Antibody Fv designs against a bacterial ester cyclase

The target, a bacterial ester cyclase: MKKLTNKELVKLYYDELWNKHKKEYIDIVFDDNITFHGSLDITVKGKKEFEKYMDSMITAIPNLFHSIITMVCEEDNIAVRALYNGRHTGKLLDYEPTNNKITYNGASFFKFKDGKIIDIWVLGDLKTLIQQLS

The starting Fv, numbered sequentially along each chain: VH: QVQLQQSGPRLVRPSQTLSLTCAISGDSIDSPVHFWSWIRQSPSRGLEWLGRTILLQKVLNDYAVSVKSRITVNPDTSRNQFTLQLNSVTPEDTALYYCARENFLIDSYVFDYWGQGTLVTVSS VL: QSALTQPASVSGSPGQSITISCTGTSSDDGIYGIGSWYQQHPDKAPKVLLYDVNERASGVSSRFSGSKSGNTASLTISGLQAEDQADYHCSSGAQGEGQVFGGGTKLTVL

The two are predicted to dock like this:
């Protein structure tokens, strides 16, 4: 089968997996040993644990949308500044649904192995997010 | 020069299966940056995306909700083409059908090459 | 009804500029990235004019330009010519669906 480039993997990760909820892309873009540190400052390991994290985010913000603002690509590393937006209609962390629109930024750092993403580390602007939930 | 050449019958009876083929030249159906889509056009609904296929590690398909129970899109790597099958057609499926190439590396996704179109009439 | 709203028709005289709008609902309704425009002459397949809001496809005249403000994308045709008489379609990605198209705008050149 064809090997996806690092940029192609990141594009599918945002556009098809996160923005369209196409979970079959978990197997397309991730290594079995993926380590994911998400914007909520939570680390999970493996595809099943990532899916649980993703499900909790989508339950809280069903229309969560990830925009790529800046992408820097160098060898086996990609860094992305992303904008996240949506509406808070489910429980998020310790916050009950507010029905507020939310918009916050994150910086994501990707590492790759054998045509797959093996590590994602996200620093999310949690202060801005939490302010929008109060 | 990318070209999409459509073929298939133009008249289909109600309850039968509409089948169309899109042959690709100047590109490969297993291109990692392209989805291969079917779109139809009618006066009442305008342009309507129906479904797409992409060959990655496996064949992945997405279908519009309005036709999801009746549609299949299949790639054929040996002939460098892809097909549309729409089951149980009614006169409401009468439309001008297009195949198109969709580039997913472009931020807004774009249909950059289209087939010539096939007018399919569904009637007794 | 399309989730992207375009005027049904617009008209202009040769040499004028015209603008065609394409308005989606907010991202809350799953409409994202309005930025592609297609020109369709009678009995022809659509042809891409613009993508990514204002990037012109190969061979497209600089008379065609695009912009976006909020959830409205705009196509502007300057120096209107008779051959610009056609239907114009906008498109956007949709959550859960591949792509959605506007209802189309018929441009008449008088």
């Amino acid at each position: 089968m064809k090997k996806l480039t690092n940029k192609e993997l990141v594009k599918l990760y945002y556009d098809e997996l996160w923005n369209k909820h196409k979970k079959e892309y978990i197997d397309i873009v991730f290594d079995d040993n993926i380590t994911f540190h998400g914007s909520l400052d939570i680390t999970v390991k493996g595809k099943k644990e990532f899916e649980k994290y993703m499900d909790s985010m989508i339950t809280a913000i069903p229309n969560l949308f990830h925009s790529i603002i800046t992408m820097v690509c160098e060898e086996d590393n990609i860094a992305v500044r992303a904008l996240y937006n949506g509406r808070h209609t489910g429980k998020l962390l310790d916050y009950e649904p507010t029905n507020n629109k939310i918009t916050y930024n994150g910086a994501s750092f990707f590492k790759f192995k054998d045509g797959k993403i093996i590590d994602i580390w996200v620093l999310g602007d949690l202060k801005t997010l939490i302010q929008q939930l109060s | 020069q990318v070209q999409l050449q459509q073929s298939g019958p133009r008249l289909v009876r109600p309850s039968q299966t509409l089948s169309l083929t899109c042959a690709i030249s100047g590109d490969s159906i297993d291109s990692p940056v392209h989805f291969w889509s079917w779109i139809r056009q009618s006066p009442s609904r305008g342009l309507e995306w129906l479904g797409r296929t992409i060959l990655l590690q496996k064949v992945l398909n997405d279908y519009a909700v309005s036709v999801k129970s009746r549609i299949t899109v299949n790639p054929d790597t040996s002939r460098n083409q892809f097909t549309l099958q729409l089951n149980s057609v009614t006169p409401e499926d009468t439309a001008l059908y297009y195949c198109a190439r969709e580039n997913f590396l472009i931020d807004s996704y774009v249909f950059d090459y289209w087939g010539q179109g096939t007018l399919v009439t569904v009637s007794s | 009804q399309s989730a992207l709203t375009q005027p049904a028709s617009v008209s202009g005289s040769p040499g004028q500029s015209i603008t065609i709008s394409c308005t989606g609902t907010s991202s809350d309704d799953g409409i994202y990235g309005i930025g592609s425009w297609y020109q369709q002459h009678p009995d022809k397949a659509p042809k891409v004019l613009l993508y990514d809001v204002n990037e012109r496809a190969s061979g497209v005249s600089s008379r065609f330009s695009g912009s976006k403000s909020g959830n409205t994308a705009s196509l502007t045709i300057s120096g209107l010519q008779a051959e610009d008489q056609a239907d114009y379609h906008c498109s956007s990605g949709a959550q859960g669906e591949g792509q959605v198209f506007g209802g189309g705008t018929k441009l008449t050149v008088l």

All structures and binding effects here are computed predictions; none is measured.

1. This variant has valine in place of heavy-chain Pro32, which rests against target Lys2, and threonine in place of both heavy-chain Val110 and light-chain Gln95. Val110 makes no steady contact, while Gln95 touches target Asn19 and Asn63 and hydrogen-bonds to the Asn19 backbone. The variant is predicted to bind far more weakly than the starting design, which remains the running best. No reliable bound structure emerges. Threonine may be too short to replace glutamine's hydrogen bond, but the edits cannot be separated.

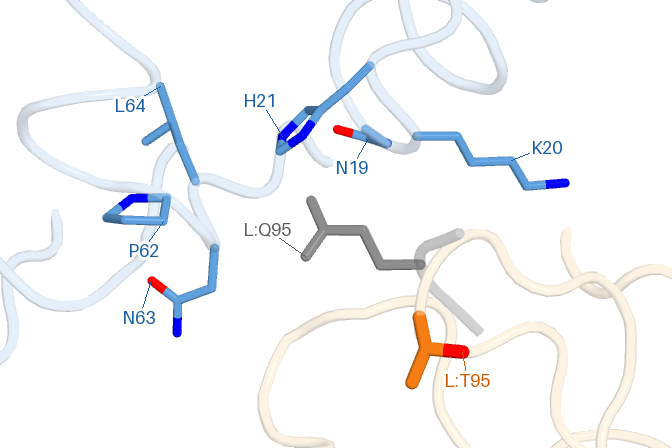
Threonine (orange) in place of light-chain Gln95 (gray), with target residues including Asn19, Asn63 and Leu64 in blue. The close-ups each come from a single predicted structure, whose polar contacts are dashed; only those that persist from model to model count as bonds in the text.

2. Valine goes in place of light-chain Gly30, a CDR-L1 residue with no steady target contact. The edit is predicted to be roughly binding-neutral and is not kept. Valine lies against target Asn63 and Phe65, but that added contact apparently brings little net benefit.

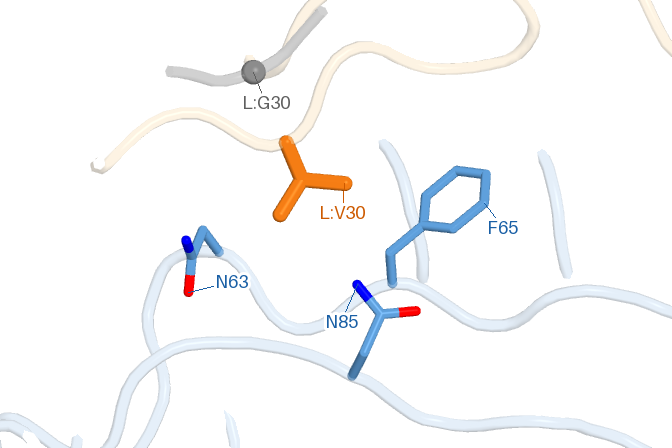
Valine in place of light-chain Gly30, with target Asn63, Phe65 and Asn85.

3. Methionine goes in place of heavy-chain Tyr109, and glutamate in place of light-chain Asp28. The tyrosine touches target Asp15 and hydrogen-bonds to Glu16, while the aspartate forms a salt bridge with target Arg87. The pair likely makes a much looser binder and is dropped. Its placement on the target is uncertain. Glutamate preserves the charge, whereas methionine gives up both ring and hydroxyl, so the tyrosine edit is the more plausible cause, though it is not tested alone.

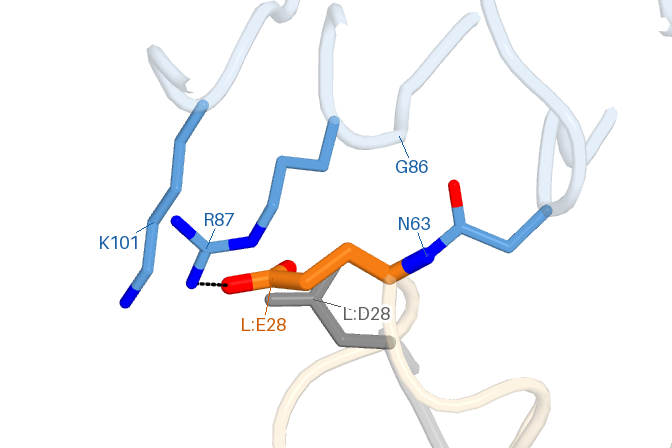
Glutamate in place of light-chain Asp28, with target Asn63, Arg87 and Lys101.

4. Leucine goes in place of heavy-chain Phe35, a CDR-H1 residue lying against target Glu16. Under this edit, predicted binding is far worse, and phenylalanine stays. There is no dependable complex to inspect. Both residues are hydrophobic, which suggests that the ring's size or flat shape matters.

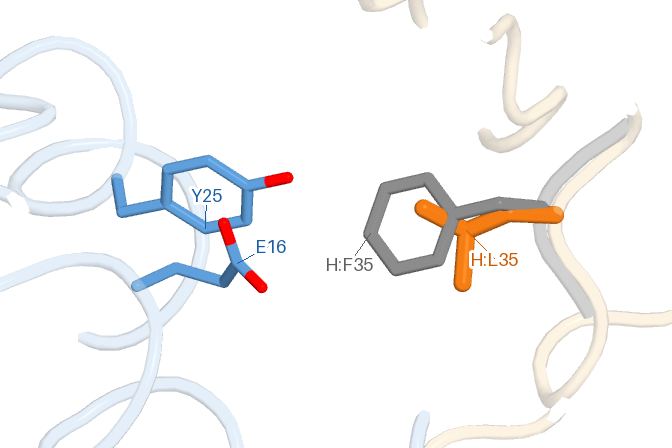
Leucine in place of heavy-chain Phe35, overlaid on the earlier design's pose, with target Glu16 and Tyr25.

5. Glutamate goes in place of light-chain Gly98, which only grazes target Lys20 from CDR-L3. Computed target engagement is sharply reduced, so glycine stays. The variant has no convincing bound position. Although an acid could pair with lysine, the loop may need glycine's small size or backbone freedom.

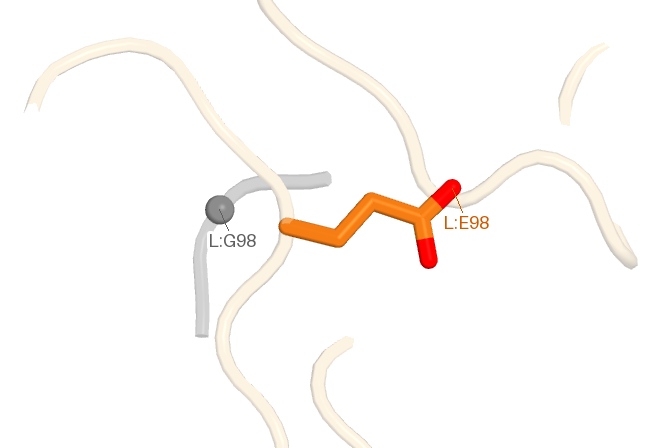
Glutamate in place of light-chain Gly98, overlaid on the earlier pose, with no target residue near enough to draw.

6. This variant has threonine in place of heavy-chain Ser28, arginine in place of heavy-chain Phe104, and proline in place of light-chain Gly98. Ser28 has no steady contact, Phe104 sits against target Lys11 and Leu12, and Gly98 skims target Lys20. It is expected to bind far more weakly than the running best and is set aside. Its contacts cannot be assigned reliably. Arginine would bring positive charge beside a lysine and a leucine, and proline would stiffen a flexible position; either could be responsible.

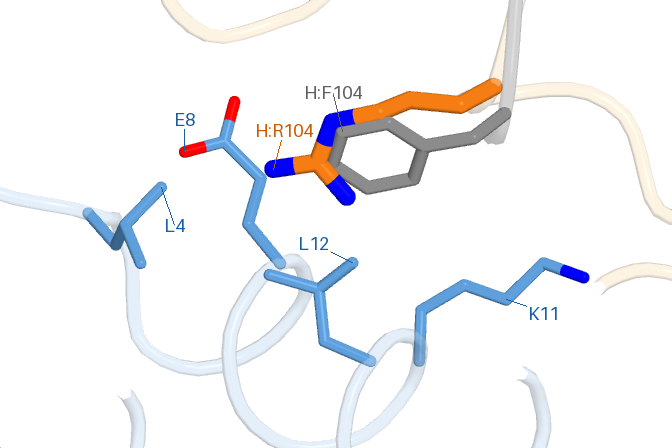
Arginine in place of heavy-chain Phe104, overlaid on the earlier pose, with target Leu4, Glu8, Lys11 and Leu12.

7. Proline goes in place of heavy-chain Ile106, a CDR-H3 residue in marginal contact with target Lys11. The edit is a predicted gain for binding, and this variant becomes the running best. The backbone at Pro106 now hydrogen-bonds to Lys11. Heavy-chain Leu56 gains contact with target Tyr25 and heavy-chain Phe104 with target Glu8, while heavy-chain Pro32 and Phe35 ease away from target Lys2 and Glu16, respectively. Proline may hold the loop in a shape that presents its carbonyl to the lysine.

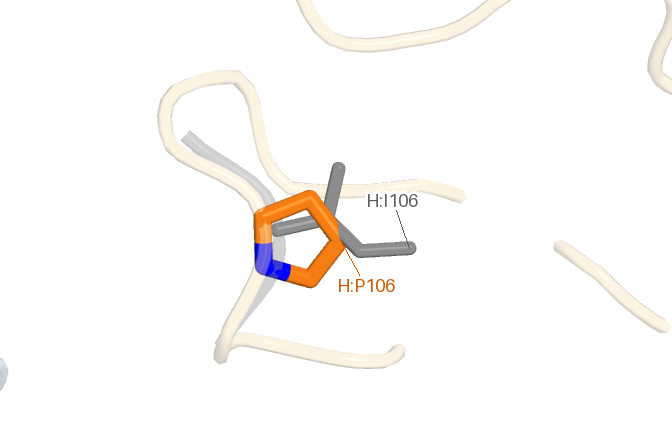
Proline in place of heavy-chain Ile106, with no target residue near enough to draw.

8. Tyrosine goes in place of heavy-chain Asp107, which forms a salt bridge with target Lys11, and valine in place of the non-contacting light-chain Gly30. Together they likely make a far looser binder, and neither is kept. No trustworthy complex results. Valine alone is about neutral in variant 2, so suspicion falls on the tyrosine.

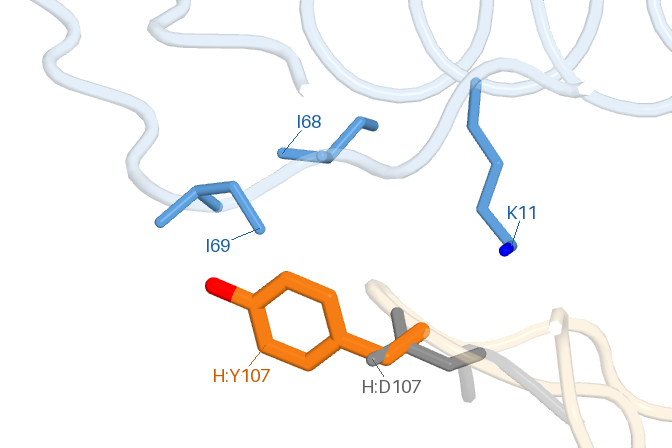
Tyrosine in place of heavy-chain Asp107, with target Lys11, Ile68 and Ile69.

9. Valine goes in place of heavy-chain Pro32, now only brushing target Lys2 and Glu8, and tyrosine in place of heavy-chain Asp107, the partner of target Lys11. Under these edits, modelled binding is much worse, and the running best stands. The bound arrangement is unresolved. The tyrosine is shared with variant 8, and the valine's own effect remains unknown.

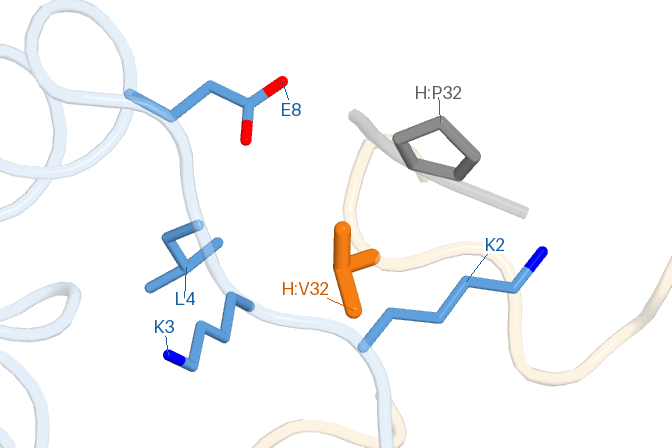
Valine in place of heavy-chain Pro32, overlaid on the earlier pose, with target Lys2, Leu4 and Glu8.

10. Tyrosine in place of heavy-chain Asp107 is the sole edit, replacing the acid that pairs with target Lys11. Predicted engagement is greatly reduced, and aspartate stays. Again the binder cannot be placed with confidence. This edit is enough to account for the losses in variants 8 and 9, perhaps because it adds bulk and removes a negative charge beside the lysine.

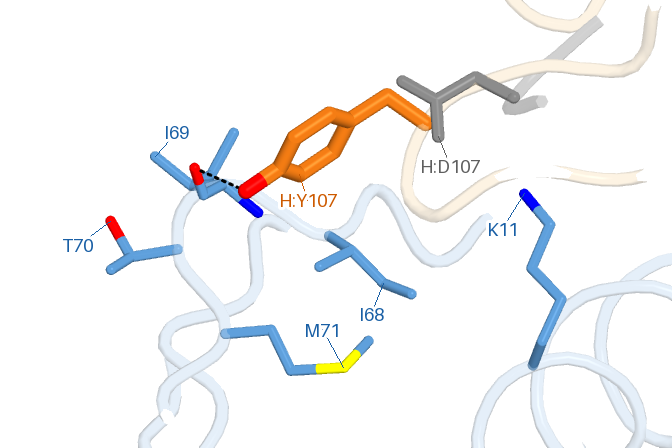
Tyrosine in place of heavy-chain Asp107, with target Lys11 and Ile68 through Met71.

11. This variant has serine in place of heavy-chain Val33, which leans on target Glu8, and proline in place of light-chain Ile31, which has no steady contact. It is predicted to bind far more strongly than the running best, and both edits carry forward. Serine hydrogen-bonds to Glu8, while the new proline just grazes target Ser67. Heavy-chain Pro32 settles against target Lys2 and Leu4, and heavy-chain Phe35 against target Leu12. Heavy-chain Gln57 and Lys58 lose their packing against target Ile28, and heavy-chain Asp107 loses its salt bridge, which therefore seems dispensable here. A hydroxyl probably suits the carboxylate better than valine does, and proline may steady CDR-L1, but neither can be credited alone.

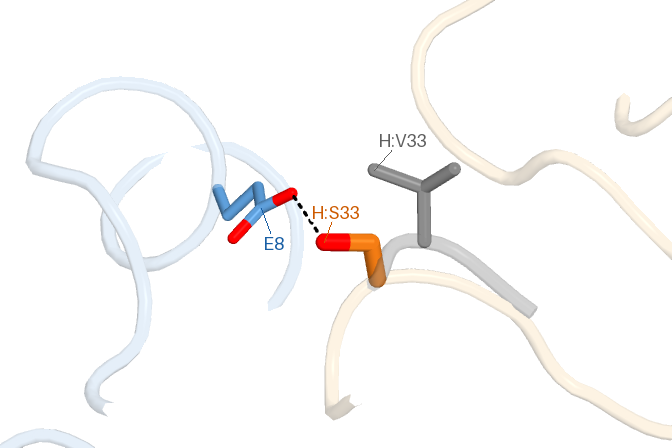
Serine in place of heavy-chain Val33, with target Glu8.

12. Tyrosine goes in place of heavy-chain Asp107, valine in place of light-chain Gly30, and arginine in place of light-chain Gly96. Asp107 now only skims target Lys11, Gly30 has no steady contact, and Gly96 brushes target Lys20. The combination likely makes a looser binder and is not kept. Tyrosine touches target Ile68 and hydrogen-bonds to the Met71 backbone, valine meets target Phe65, and arginine hydrogen-bonds to target His21. However, heavy-chain Pro106 loses its bond to target Lys11, heavy-chain Leu105 leaves target Lys7, and light-chain Tyr32 leaves target Phe65. The larger side chains may win their contacts by displacing more useful ones.

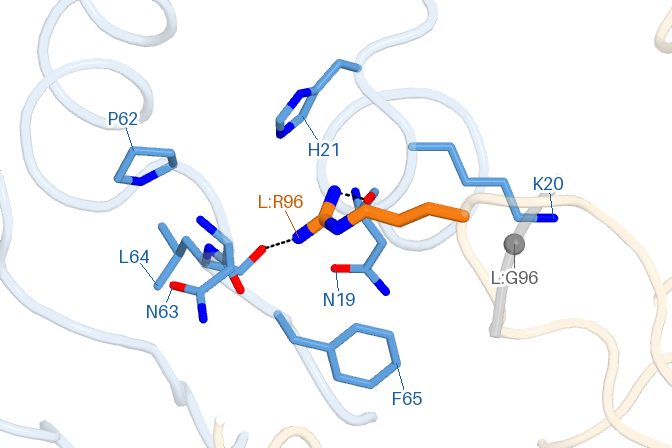
Arginine in place of light-chain Gly96, with target residues including Lys20, His21 and Phe65.

13. The light chain receives leucine in place of Asp29 and valine in place of both Gly30 and Ala94. None of the old residues touches the target steadily. Under these edits, predicted binding is better, and this variant becomes the running best. Of the new residues, only Val94 even grazes the target, at Lys20. Elsewhere, heavy-chain Gln57 regains its packing against target Ile28, the heavy-chain Asp107 backbone hydrogen-bonds to target Lys11, and light-chain Pro31 meets target Phe65. The edited residues' own contacts do not explain the gain, which may come through loop shape.

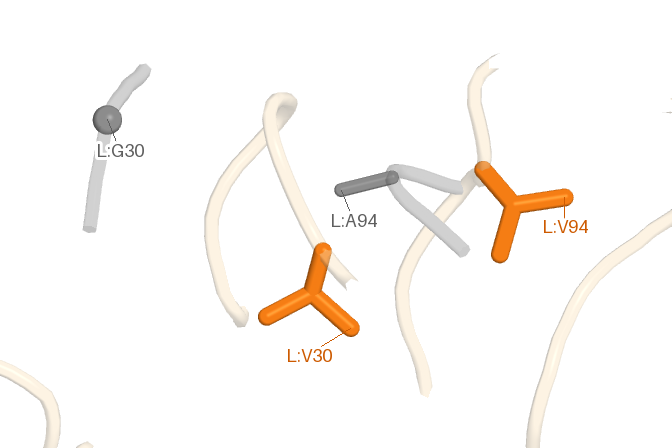
Valine in place of light-chain Gly30 and Ala94, with the old binder overlaid on the new pose and no target residue near enough to draw.

14. Tyrosine goes in place of heavy-chain Ser33, Arg52 and Lys58. Ser33 hydrogen-bonds to target Glu8, Arg52 forms a salt bridge with target Glu16 near Lys20 and Lys22, and Lys58 lightly touches target Glu24. Computed engagement falls steeply, and the edits are dropped. No credible bound structure is available. Losing both polar links while adding three bulky rings could explain the result, though each edit's share is unknown.

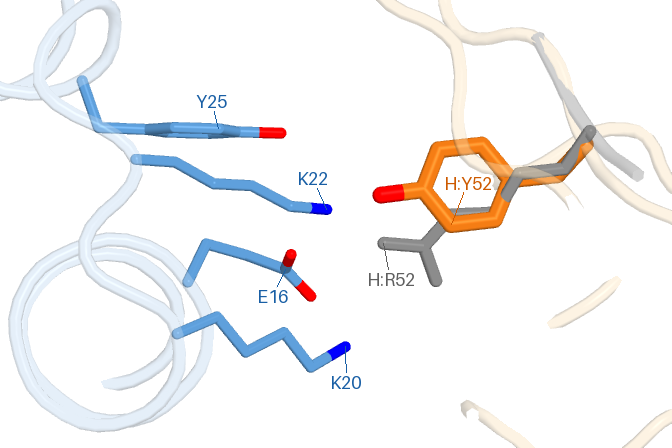
Tyrosine in place of heavy-chain Arg52, overlaid on the earlier pose, with target Glu16, Lys20, Lys22 and Tyr25.

The best design overall is variant 13, predicted to bind far more strongly than the start. It carries heavy-chain Ser33 and Pro106 and light-chain Leu29, Val30, Pro31 and Val94.

Its sequence: VH: QVQLQQSGPRLVRPSQTLSLTCAISGDSIDSPSHFWSWIRQSPSRGLEWLGRTILLQKVLNDYAVSVKSRITVNPDTSRNQFTLQLNSVTPEDTALYYCARENFLPDSYVFDYWGQGTLVTVSS VL: QSALTQPASVSGSPGQSITISCTGTSSDLVPYGIGSWYQQHPDKAPKVLLYDVNERASGVSSRFSGSKSGNTASLTISGLQAEDQADYHCSSGVQGEGQVFGGGTKLTVL

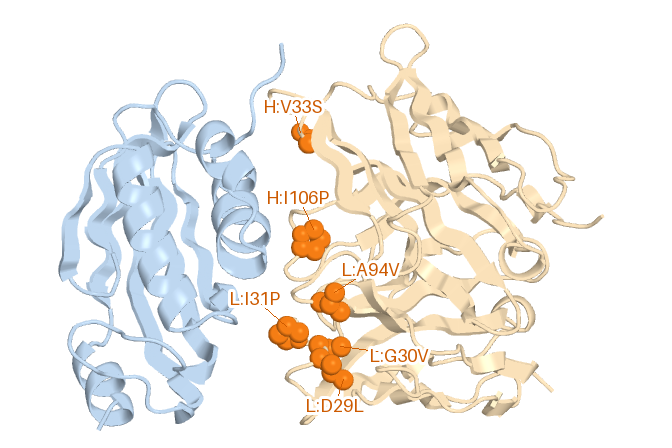
The final complex, with the target pale blue, the binder pale orange and side chains that differ from the start as orange spheres.

The predictions favor a binder that offers polar partners to the charges on the target's helices. In the heavy chain, that means a small hydroxyl at 33 for target Glu8, Arg52 for Glu16, Tyr109 for Asp15 and Glu16, Asp62 for Lys22, and the backbone of Pro106 and Asp107 for Lys11. Hydrophobic packing comes from heavy-chain Phe35 and Phe104 on target Leu12, and heavy-chain Leu56 and Leu60 on target Tyr25 and Ile28. Light-chain Pro31, Tyr32 and Gln95 cover target Phe65, and the latter two hydrogen-bond to target Asn19. Most of these roles rest on modelled contacts or combined edits.

Single edits give the firmest guidance: the predictions favor the ring at heavy-chain 35 and proline at heavy-chain 106, and disfavor tyrosine at heavy-chain 107 and glutamate in place of light-chain Gly98. More broadly, they appear to favor loop shapes that support existing contacts over large side chains that reach new ones.